Side-chain chemistry at the interface between an antibody Fv and a DUF433 protein

A surface that interleaves charged and nonpolar side chains poses a difficult chemical problem, because a binder must cover the hydrocarbon without leaving the neighbouring charges stripped of water and unpaired. The site studied here, on a bacterial DUF433 domain-containing protein, was of this kind, with acidic, basic and hydrophobic residues lying close together across helices and loops. All complexes of target and binder were modelled, and the binding outcomes drawn from them were predictions rather than measurements.

The target sequence was: METTLLNRITNNPAILTGKPVIRGMRISVEQILKMLARGISHEDILEEFPLLEDDDIKACLVYAANMISHDVERA

The starting Fv was: VH: QVQLVQSGAEVKKPGASVKVSCKAFGYLFLAHYLHWVRQAPGQGLEWVGWINLLDDVTNYAQKFQGRVTMTRDTSISTAYMELSRLRSDDTAVYYCARRHTPYDGLDIWGQGTMVTVSS VL: DIQMTQSPSSVSASVGDRVTIACRASESTGDDLNWYQQRPGKAPQLLIYAADKLESGVPSRFSGSGSGTDFTLTINSLQPEDFATYYCQQDHDGKVTFGGGTKLEIK

In silico complex, binder last:
């Protein structure tokens, strides 16, 4: 169940104009997904952003899947 | 060993263009925005614009709209700023600077590139 | 664009003094306010980000305060290396504006 992962994603109008961000930091889900799409590894992302945890990256993926998903097993 | 290294000084005539390069070392180039800031002799800092190195989206100060182009080559971790239709009041030191994610300060600056525009 | 007004434009002070530099925004910037030090002939260096957060490696005699439109940089017990020009910078609306600078000179 991905509910605890999704708790890592927050929205605050004062942070990046309300874009989904990781745990209130100025790192957006969009940025992480674009880095992954460029073939940048989890390890390289975590090395560059030491405040991140591997579950934060997983949370971005789960968030994106839920945004486009009709996953009724989770409802 | 995190650093930004810029191209050398340029002397240009009015009406010409200049292209300044900024090569990044020691960090993940695409992870942070890159800003360009200039400083005329004896004057304060003036923001020129930024580029999101990840997706090539740019944002320029109004003063430079139509004259500045910011690009990057991700294969060599290098950003560029091109300023066209130069005039004497474009004489300045041009800096590139990294905007640190997630803290948003300009935490790493290049050494600066002097651009002199003279007739 | 948000305009940044910095005061004073220059200040003379002695080693050991406390100096306060003000920065005022034409519109609210929230906490999106940074401070930089520039020594003669050098690139600027980040001192303070997010109004009051000290950049790594910056001595604790530097502090920032304020939010919204009124911000302050304070330097406690000036050292010889602190004589430089200081700039505030806002980054609130995706466009960046610098203050005009404050030159801190030895008395």
């Amino acid at each position: 169940m991905e509910t605890t992962l999704l708790n890592r994603i927050t929205n605050n109008p004062a942070i990046l104009t309300g874009k989904p961000v990781i745990r209130g930091m100025r790192i957006s889900v969009e940025q992480i997904l674009k880095m992954l799409a460029r073939g940048i590894s989890h390890e390289d992302i975590l090395e560059e952003f030491p405040l991140l945890e591997d579950d934060d990256i997983k949370a971005c993926l789960v968030y994106a899947a839920n945004m486009i998903s009709h996953d009724v097993e989770r409802a | 060993q995190v650093q930004l290294v810029q191209s050398g000084a340029e002397v240009k005539k009015p009406g010409a263009s200049v292209k300044v390069s900024c090569k990044a070392f020691g960090y993940l180039f695409l992870a942070h925005y890159l800003h360009w800031v200039r400083q005329a002799p004896g004057q304060g800092l003036e923001w020129v614009g930024w580029i999101n190195l990840l997706d090539d989206v740019t944002n320029y100060a109004q003063k430079f709209q139509g004259r500045v182009t910011m690009t990057r080559d991700t294969s060599i971790s290098t950003a560029y700023m091109e300023l066209s239709r130069l005039r004497s009041d474009d004489t300045a030191v041009y800096y590139c600077a990294r905007r640190h994610t997630p803290y948003d300060g300009l935490d790493i600056w290049g050494q600066g590139t002097m651009v002199t525009v003279s007739s | 664009d948000i305009q940044m007004t910095q005061s004073p434009s220059s200040v003379s002070a002695s080693v050991g003094d406390r100096v306060t530099i003000a920065c005022r925004a034409s519109e609210s910037t929230g906490d999106d306010l940074n401070w930089y030090q520039q020594r003669p002939g050098k690139a600027p260096q980040l001192l303070i980000y997010a109004a009051d957060k000290l950049e790594s490696g910056v001595p604790s005699r530097f502090s920032g305060s304020g939010s919204g439109t009124d911000f302050t940089l304070t330097i406690n017990s000036l050292q010889p290396e602190d004589f430089a020009t200081y700039y505030c910078q806002q980054d609130h609306d995706g466009k960046v504006t610098f203050g005009g600078g404050t030159k801190l000179e030895i008395k």

Residues were numbered sequentially along each chain; those marked VH or VL belonged to the binder, and all others to the target. Each variant was made from, and compared with, the best design up to that point, termed the reference.

The first variant combined VH L54->I, VH R99->L and VH Y103->G, and gave a predicted gain. In CDR-H2, isoleucine kept the leucine's packing against K34 and M35 and its backbone hydrogen bond to R38, but no longer lay against Q31, which now formed a hydrogen bond with VH N52. In CDR-H3, glycine gave up the tyrosine's contact with L51, while VH 99 had no lasting target contact before or after. VH H32 also reached F49, and VH H100 bonded to the backbone of E48, although some nearby packing was lost. The gain could not be assigned to one replacement, and all three were carried forward.

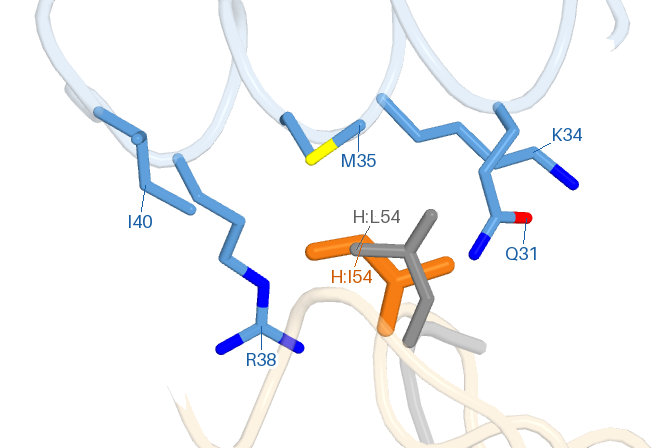
VH L54->I beside target Q31, K34, M35, R38 and I40, with the old side chain in gray, the new one in orange and target residues in blue. In every panel, a dashed line is a polar contact in that particular model; the text follows the consensus of the predictions, so the two can differ.

With VH I54->L and VH D55->E, the design scored about level with the reference, which was retained. Leucine recovered its contact with Q31, while the hydrogen bonds to Q31 from VH A31 and VH N52 disappeared. Glutamate behaved like the shorter aspartate, pairing with K34 while remaining near the like charge of E30. These conservative replacements appeared to preserve the essential chemistry of the loop.

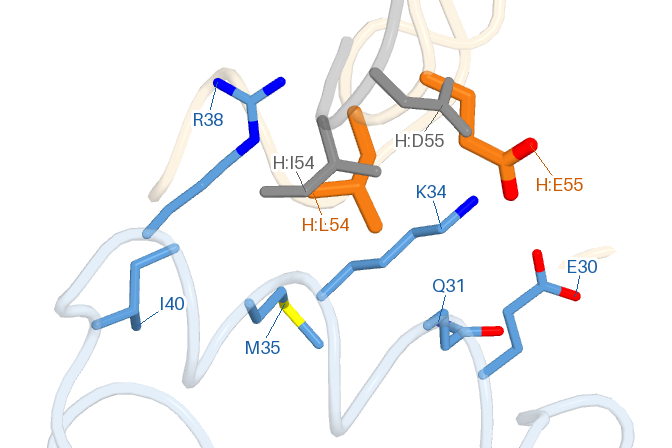
VH I54->L and VH D55->E among target E30, Q31, K34, M35, R38 and I40.

The pairing of VH A31->V with VH P102->Y made no appreciable difference to the score and was not kept. Valine in CDR-H1 added packing against M35. Tyrosine in CDR-H3 exchanged the proline's contacts with L16 and R26 for M25, F49 and L51, bonding to the backbone of the latter two. However, VH L28 left I40 and VH H100 lost its bond to E48, so the new interactions may simply have offset those surrendered.

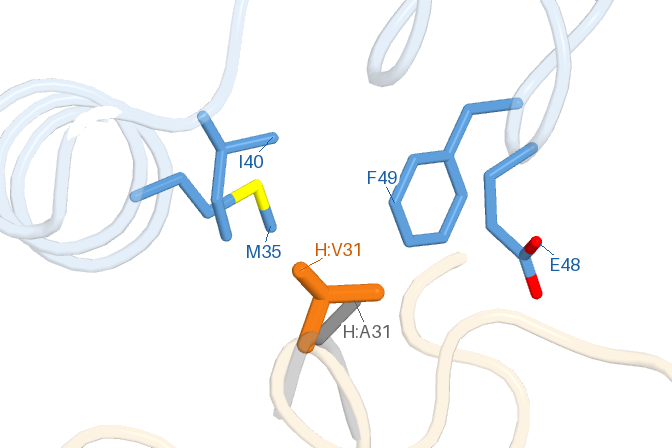
VH A31->V near target M35, I40, E48 and F49.

Introducing VH Y33->L and VH I54->Q produced a large predicted loss. The tyrosine had only grazed Q31, and leucine made no consistent contact. Glutamine bonded to the backbone of Q31 but abandoned M35, and VH A31 and VH N52 lost their bonds to Q31. Since those two bonds had also vanished in a variant that scored level, a polar amide in place of hydrocarbon beside M35 was the likelier explanation, although the tyrosine could have had a structural role.

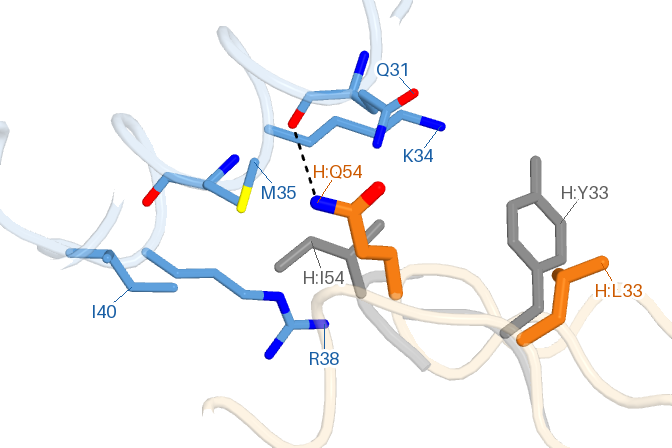
VH I54->Q and VH Y33->L with target Q31, K34, M35, R38 and I40.

A variant bearing VH N52->R, VH T101->V and VL D93->T scored below the reference. Arginine traded the asparagine's hydrogen bond to Q31 for a salt bridge with E30, but brought its positive charge close to K19 and K34. Valine kept I27 and exchanged R26 for F49, while VL 93 stayed out of steady contact. Repulsion from the lysines, together with the missing hydrogen bond, may have outweighed the new ion pair.

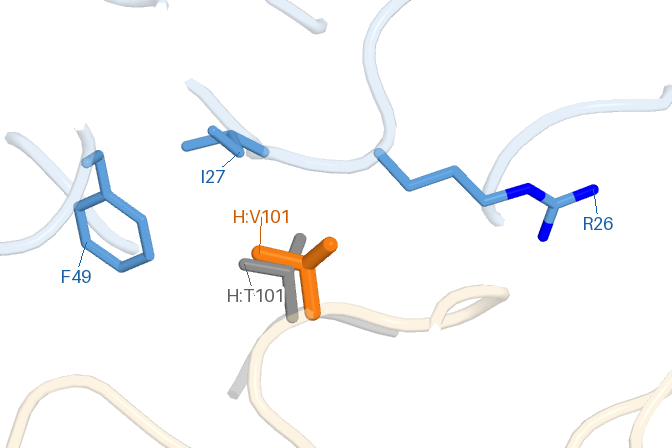
VH T101->V next to target R26, I27 and F49.

The combination of VH H32->N and VH N52->Y was far inferior by the score. Asparagine at VH 32 still bonded to E48, but lacked the packing that the histidine ring had made against E48 and F49. Tyrosine at VH 52 merely brushed Q31 where there had been a hydrogen bond, and the salt bridge from VH R98 to E48 was also lost. Either replacement could have been responsible.

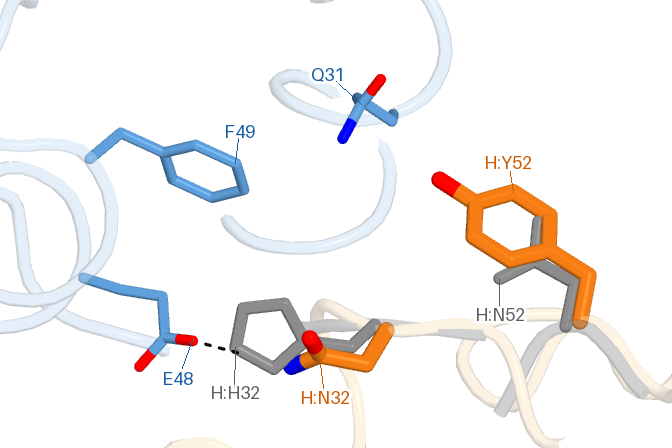
VH H32->N and VH N52->Y with target Q31, E48 and F49.

When VH I54->W was joined by VH P102->M, the variant scored far below the reference. Isoleucine had rested against K34 and M35, and proline against L16 and R26, but the new complex could not be modelled with confidence, so contacts offered no explanation. Crowding of the helix by the bulky indole remained only a conjecture.

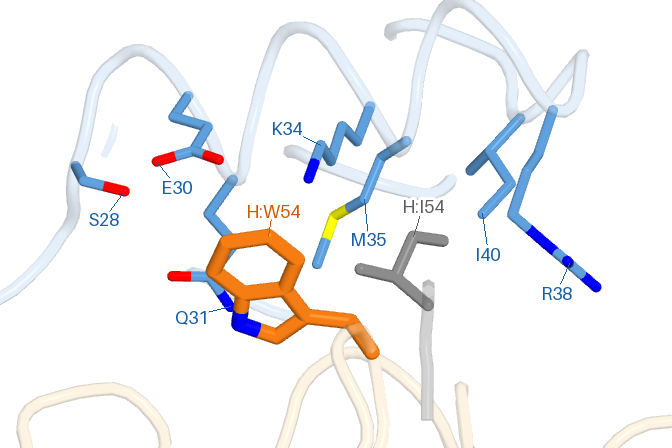
VH I54->W in the vicinity of target Q31, K34, M35, R38 and I40.

Two replacements in CDR-L1, VL G30->Y and VL D32->N, yielded a predicted gain. Where glycine had made no stable contact, tyrosine lay against A14 in a target loop. Asparagine exchanged the aspartate's salt bridge with R26 for hydrogen bonds to both R26 and the backbone of A14. An amide can donate as well as accept hydrogen bonds, which plausibly suited it to linking these partners. Their separate effects were unresolved, and both replacements entered the reference.

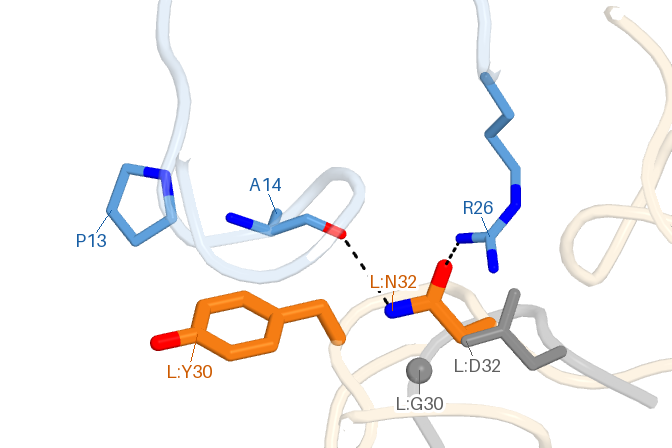
VL D32->N and VL G30->Y beside target P13, A14 and R26.

Next, VH H32->V and VL Y30->Q brought a large predicted loss. Valine kept neither the histidine's bond to E48 nor its packing against E48 and F49, although VH H100 gained contacts with E48. Glutamine scarcely reached A14, and VL N32 lost its bonds to A14 and R26. Removing both rings seemed to have weakened two separate parts of the interface.

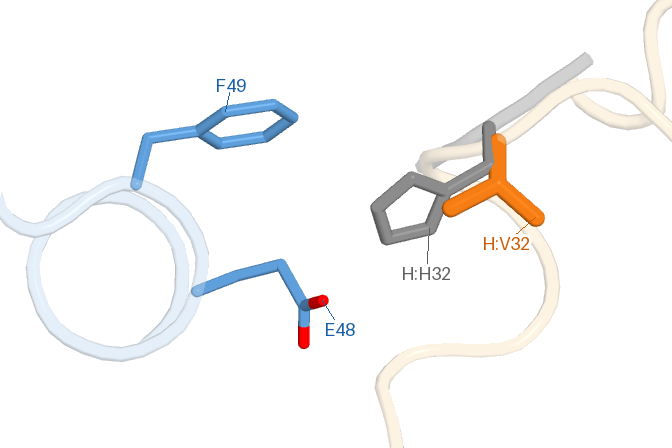
VH H32->V with target E48 and F49.

The variant containing VH L34->I, VH N52->D and VH D104->T was inferior by the score. Neither residue at VH 34 engaged the target, and threonine at VH 104 packed more fully against R26 than aspartate had. Aspartate at VH 52 formed a salt bridge with K34 at the expense of the bond to Q31, while VH R98 lost its pairing with E48. As with arginine earlier, a new ion pair at VH 52 accompanied a loss, suggesting that the neutral amide was the better fit.

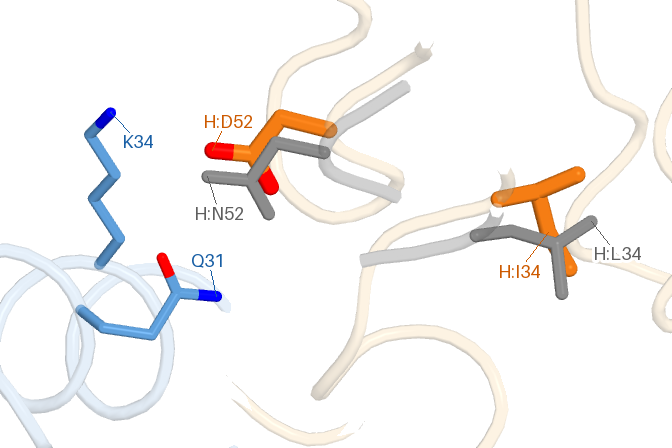
VH N52->D and VH L34->I with target Q31 and K34.

Together, VH Y27->F and VH I54->D placed the design far below the reference in score. The tyrosine had been only marginally in contact with E48, whereas isoleucine had covered K34, M35 and R38. No reliable arrangement of the new complex emerged. A carboxylate would be costly to desolvate against methionine and the aliphatic stems of the basic residues, but this remained an inference from chemistry alone.

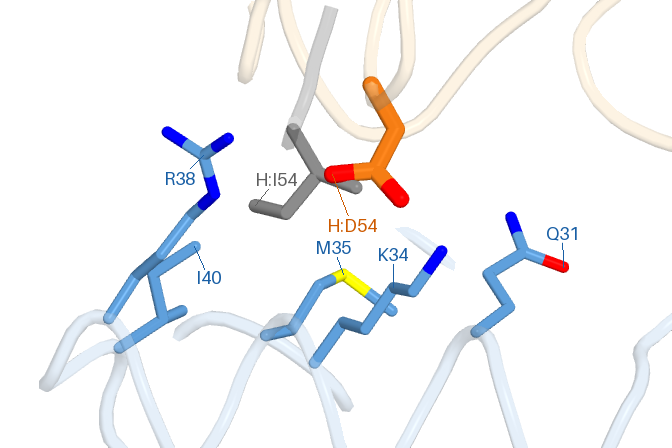
VH I54->D among target Q31, K34, M35, R38 and I40.

A variant with VH H32->Y and VH G103->Q scored above the reference and succeeded it. Tyrosine preserved the histidine's combination of a hydrogen bond to E48 and ring packing against E48 and F49, while glutamine only skimmed R26. The framework residue VH T74 gained a hydrogen bond to R38, and VH R98 lost its salt bridge with E48. The larger ring may have fitted better, but the contacts did not clearly explain the gain.

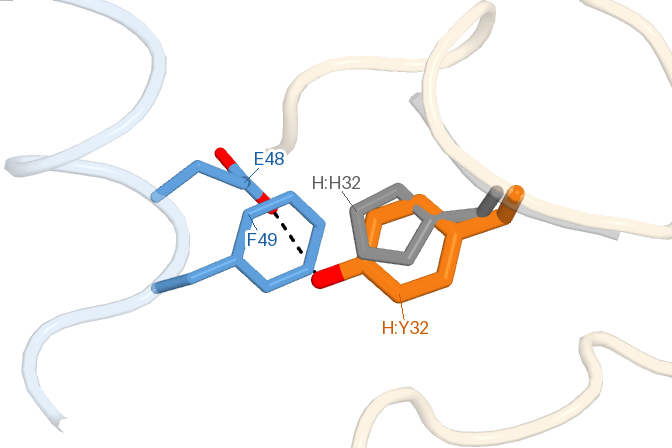
VH H32->Y beside target E48 and F49.

The truncations VH D104->A and VL Y30->A resulted in a predicted loss. Alanine at VH 104 still lay against R26, but alanine at VL 30 lost the tyrosine's contacts with P13 and A14. The bond from VL N32 to A14 and the backbone bond between VH P102 and R26 also disappeared. This pattern pointed to the tyrosine, without excluding a contribution from the negative charge removed near R26.

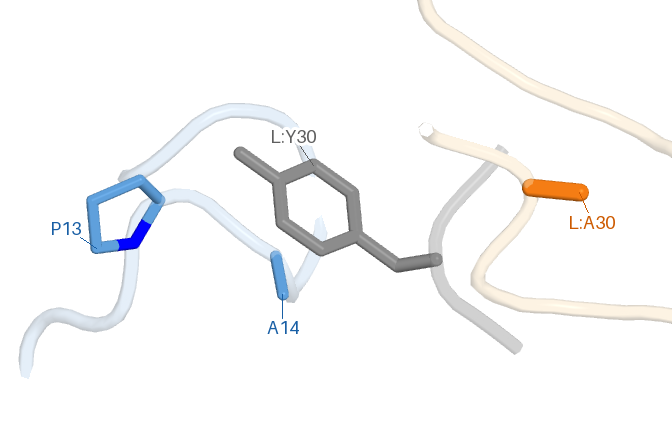
VL Y30->A near target P13 and A14.

With VH T101->N and VL G94->Y, the Fv was inferior to the reference by the score. Asparagine retained F49 but lost the threonine's contact with I27, perhaps for want of a methyl group. Tyrosine in CDR-L3 reached L16, T17 and K19, where glycine had made no steady contact, yet VH T74 lost its bond to R38 and VH P102 its packing against R26. The added surface apparently did not repay the disturbance to established contacts.

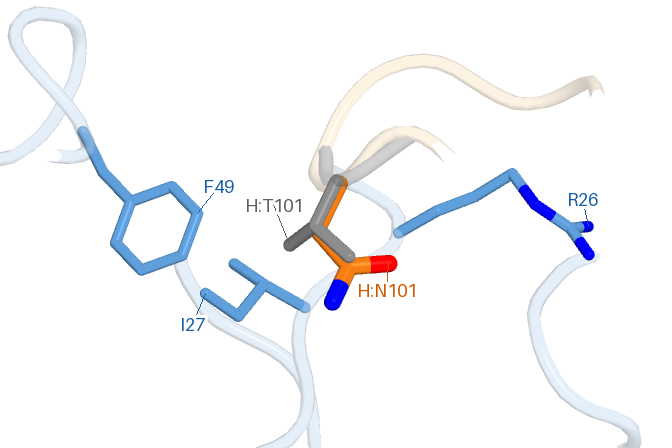
VH T101->N with target R26, I27 and F49.

The replacements VH Y27->K and VH L30->W led to a large predicted loss. Lysine formed salt bridges with D44 and E47, where tyrosine had only grazed E48, and tryptophan lay against R38 as leucine had. However, the backbone bonds from VH L28 to E48 and from VH P102 to R26 were lost, along with the contact between VH T101 and F49. One or both replacements may have shifted the seating of the loops.

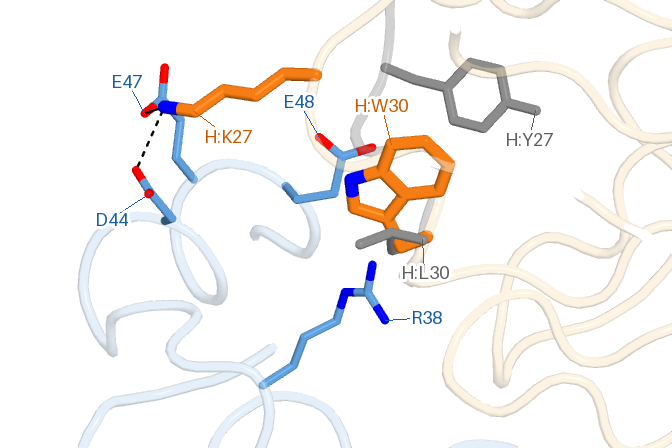
VH Y27->K and VH L30->W with target R38, D44, E47 and E48.

The best design overall was therefore the variant that introduced VH H32->Y and VH G103->Q. It also carried VH L54->I, VH R99->L, VL G30->Y and VL D32->N, scored far above the starting Fv, and had a confidently modelled interface.

Its sequence was: VH: QVQLVQSGAEVKKPGASVKVSCKAFGYLFLAYYLHWVRQAPGQGLEWVGWINLIDDVTNYAQKFQGRVTMTRDTSISTAYMELSRLRSDDTAVYYCARLHTPQDGLDIWGQGTMVTVSS VL: DIQMTQSPSSVSASVGDRVTIACRASESTYDNLNWYQQRPGKAPQLLIYAADKLESGVPSRFSGSGSGTDFTLTINSLQPEDFATYYCQQDHDGKVTFGGGTKLEIK

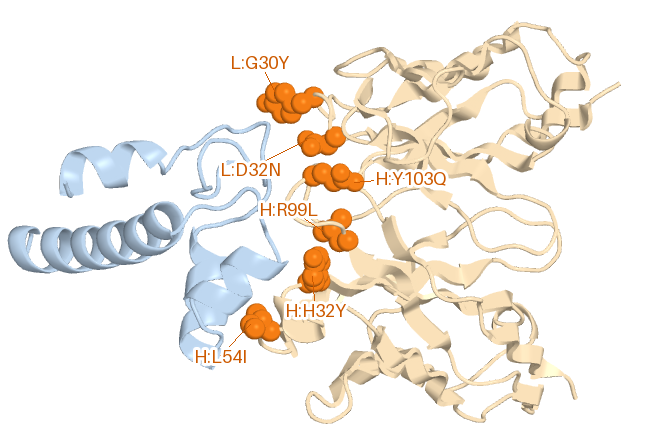
The whole final complex, with the target in pale blue, the binder in pale orange and side chains that differ from the start as orange spheres.

Because replacements were made in groups, the preferences of individual positions remained inferences. Against the target helices, the predictions favoured a hydrogen-bonding ring, tyrosine or histidine, at VH 32 to engage E48 and F49, and a branched aliphatic residue, isoleucine or leucine, at VH 54 to cover K34 and M35. They also favoured a small neutral amide at VH 52 for Q31, and accepted either acid at VH 55 opposite K34. Against the target loops, they favoured tyrosine at VL 30 over P13 and A14, with asparagine at VL 32 linking A14 and R26. Threonine at VH 101 against I27 and F49, and the backbone bonds of VH L28 and VH P102, appeared worth preserving. The predictions disfavoured variants with polar, charged or very bulky residues at VH 54, charged or aromatic residues at VH 52, or no ring at VH 32, as well as those that gave up the tyrosine at VL 30 or acquired salt bridges at the expense of existing hydrogen bonds and packing.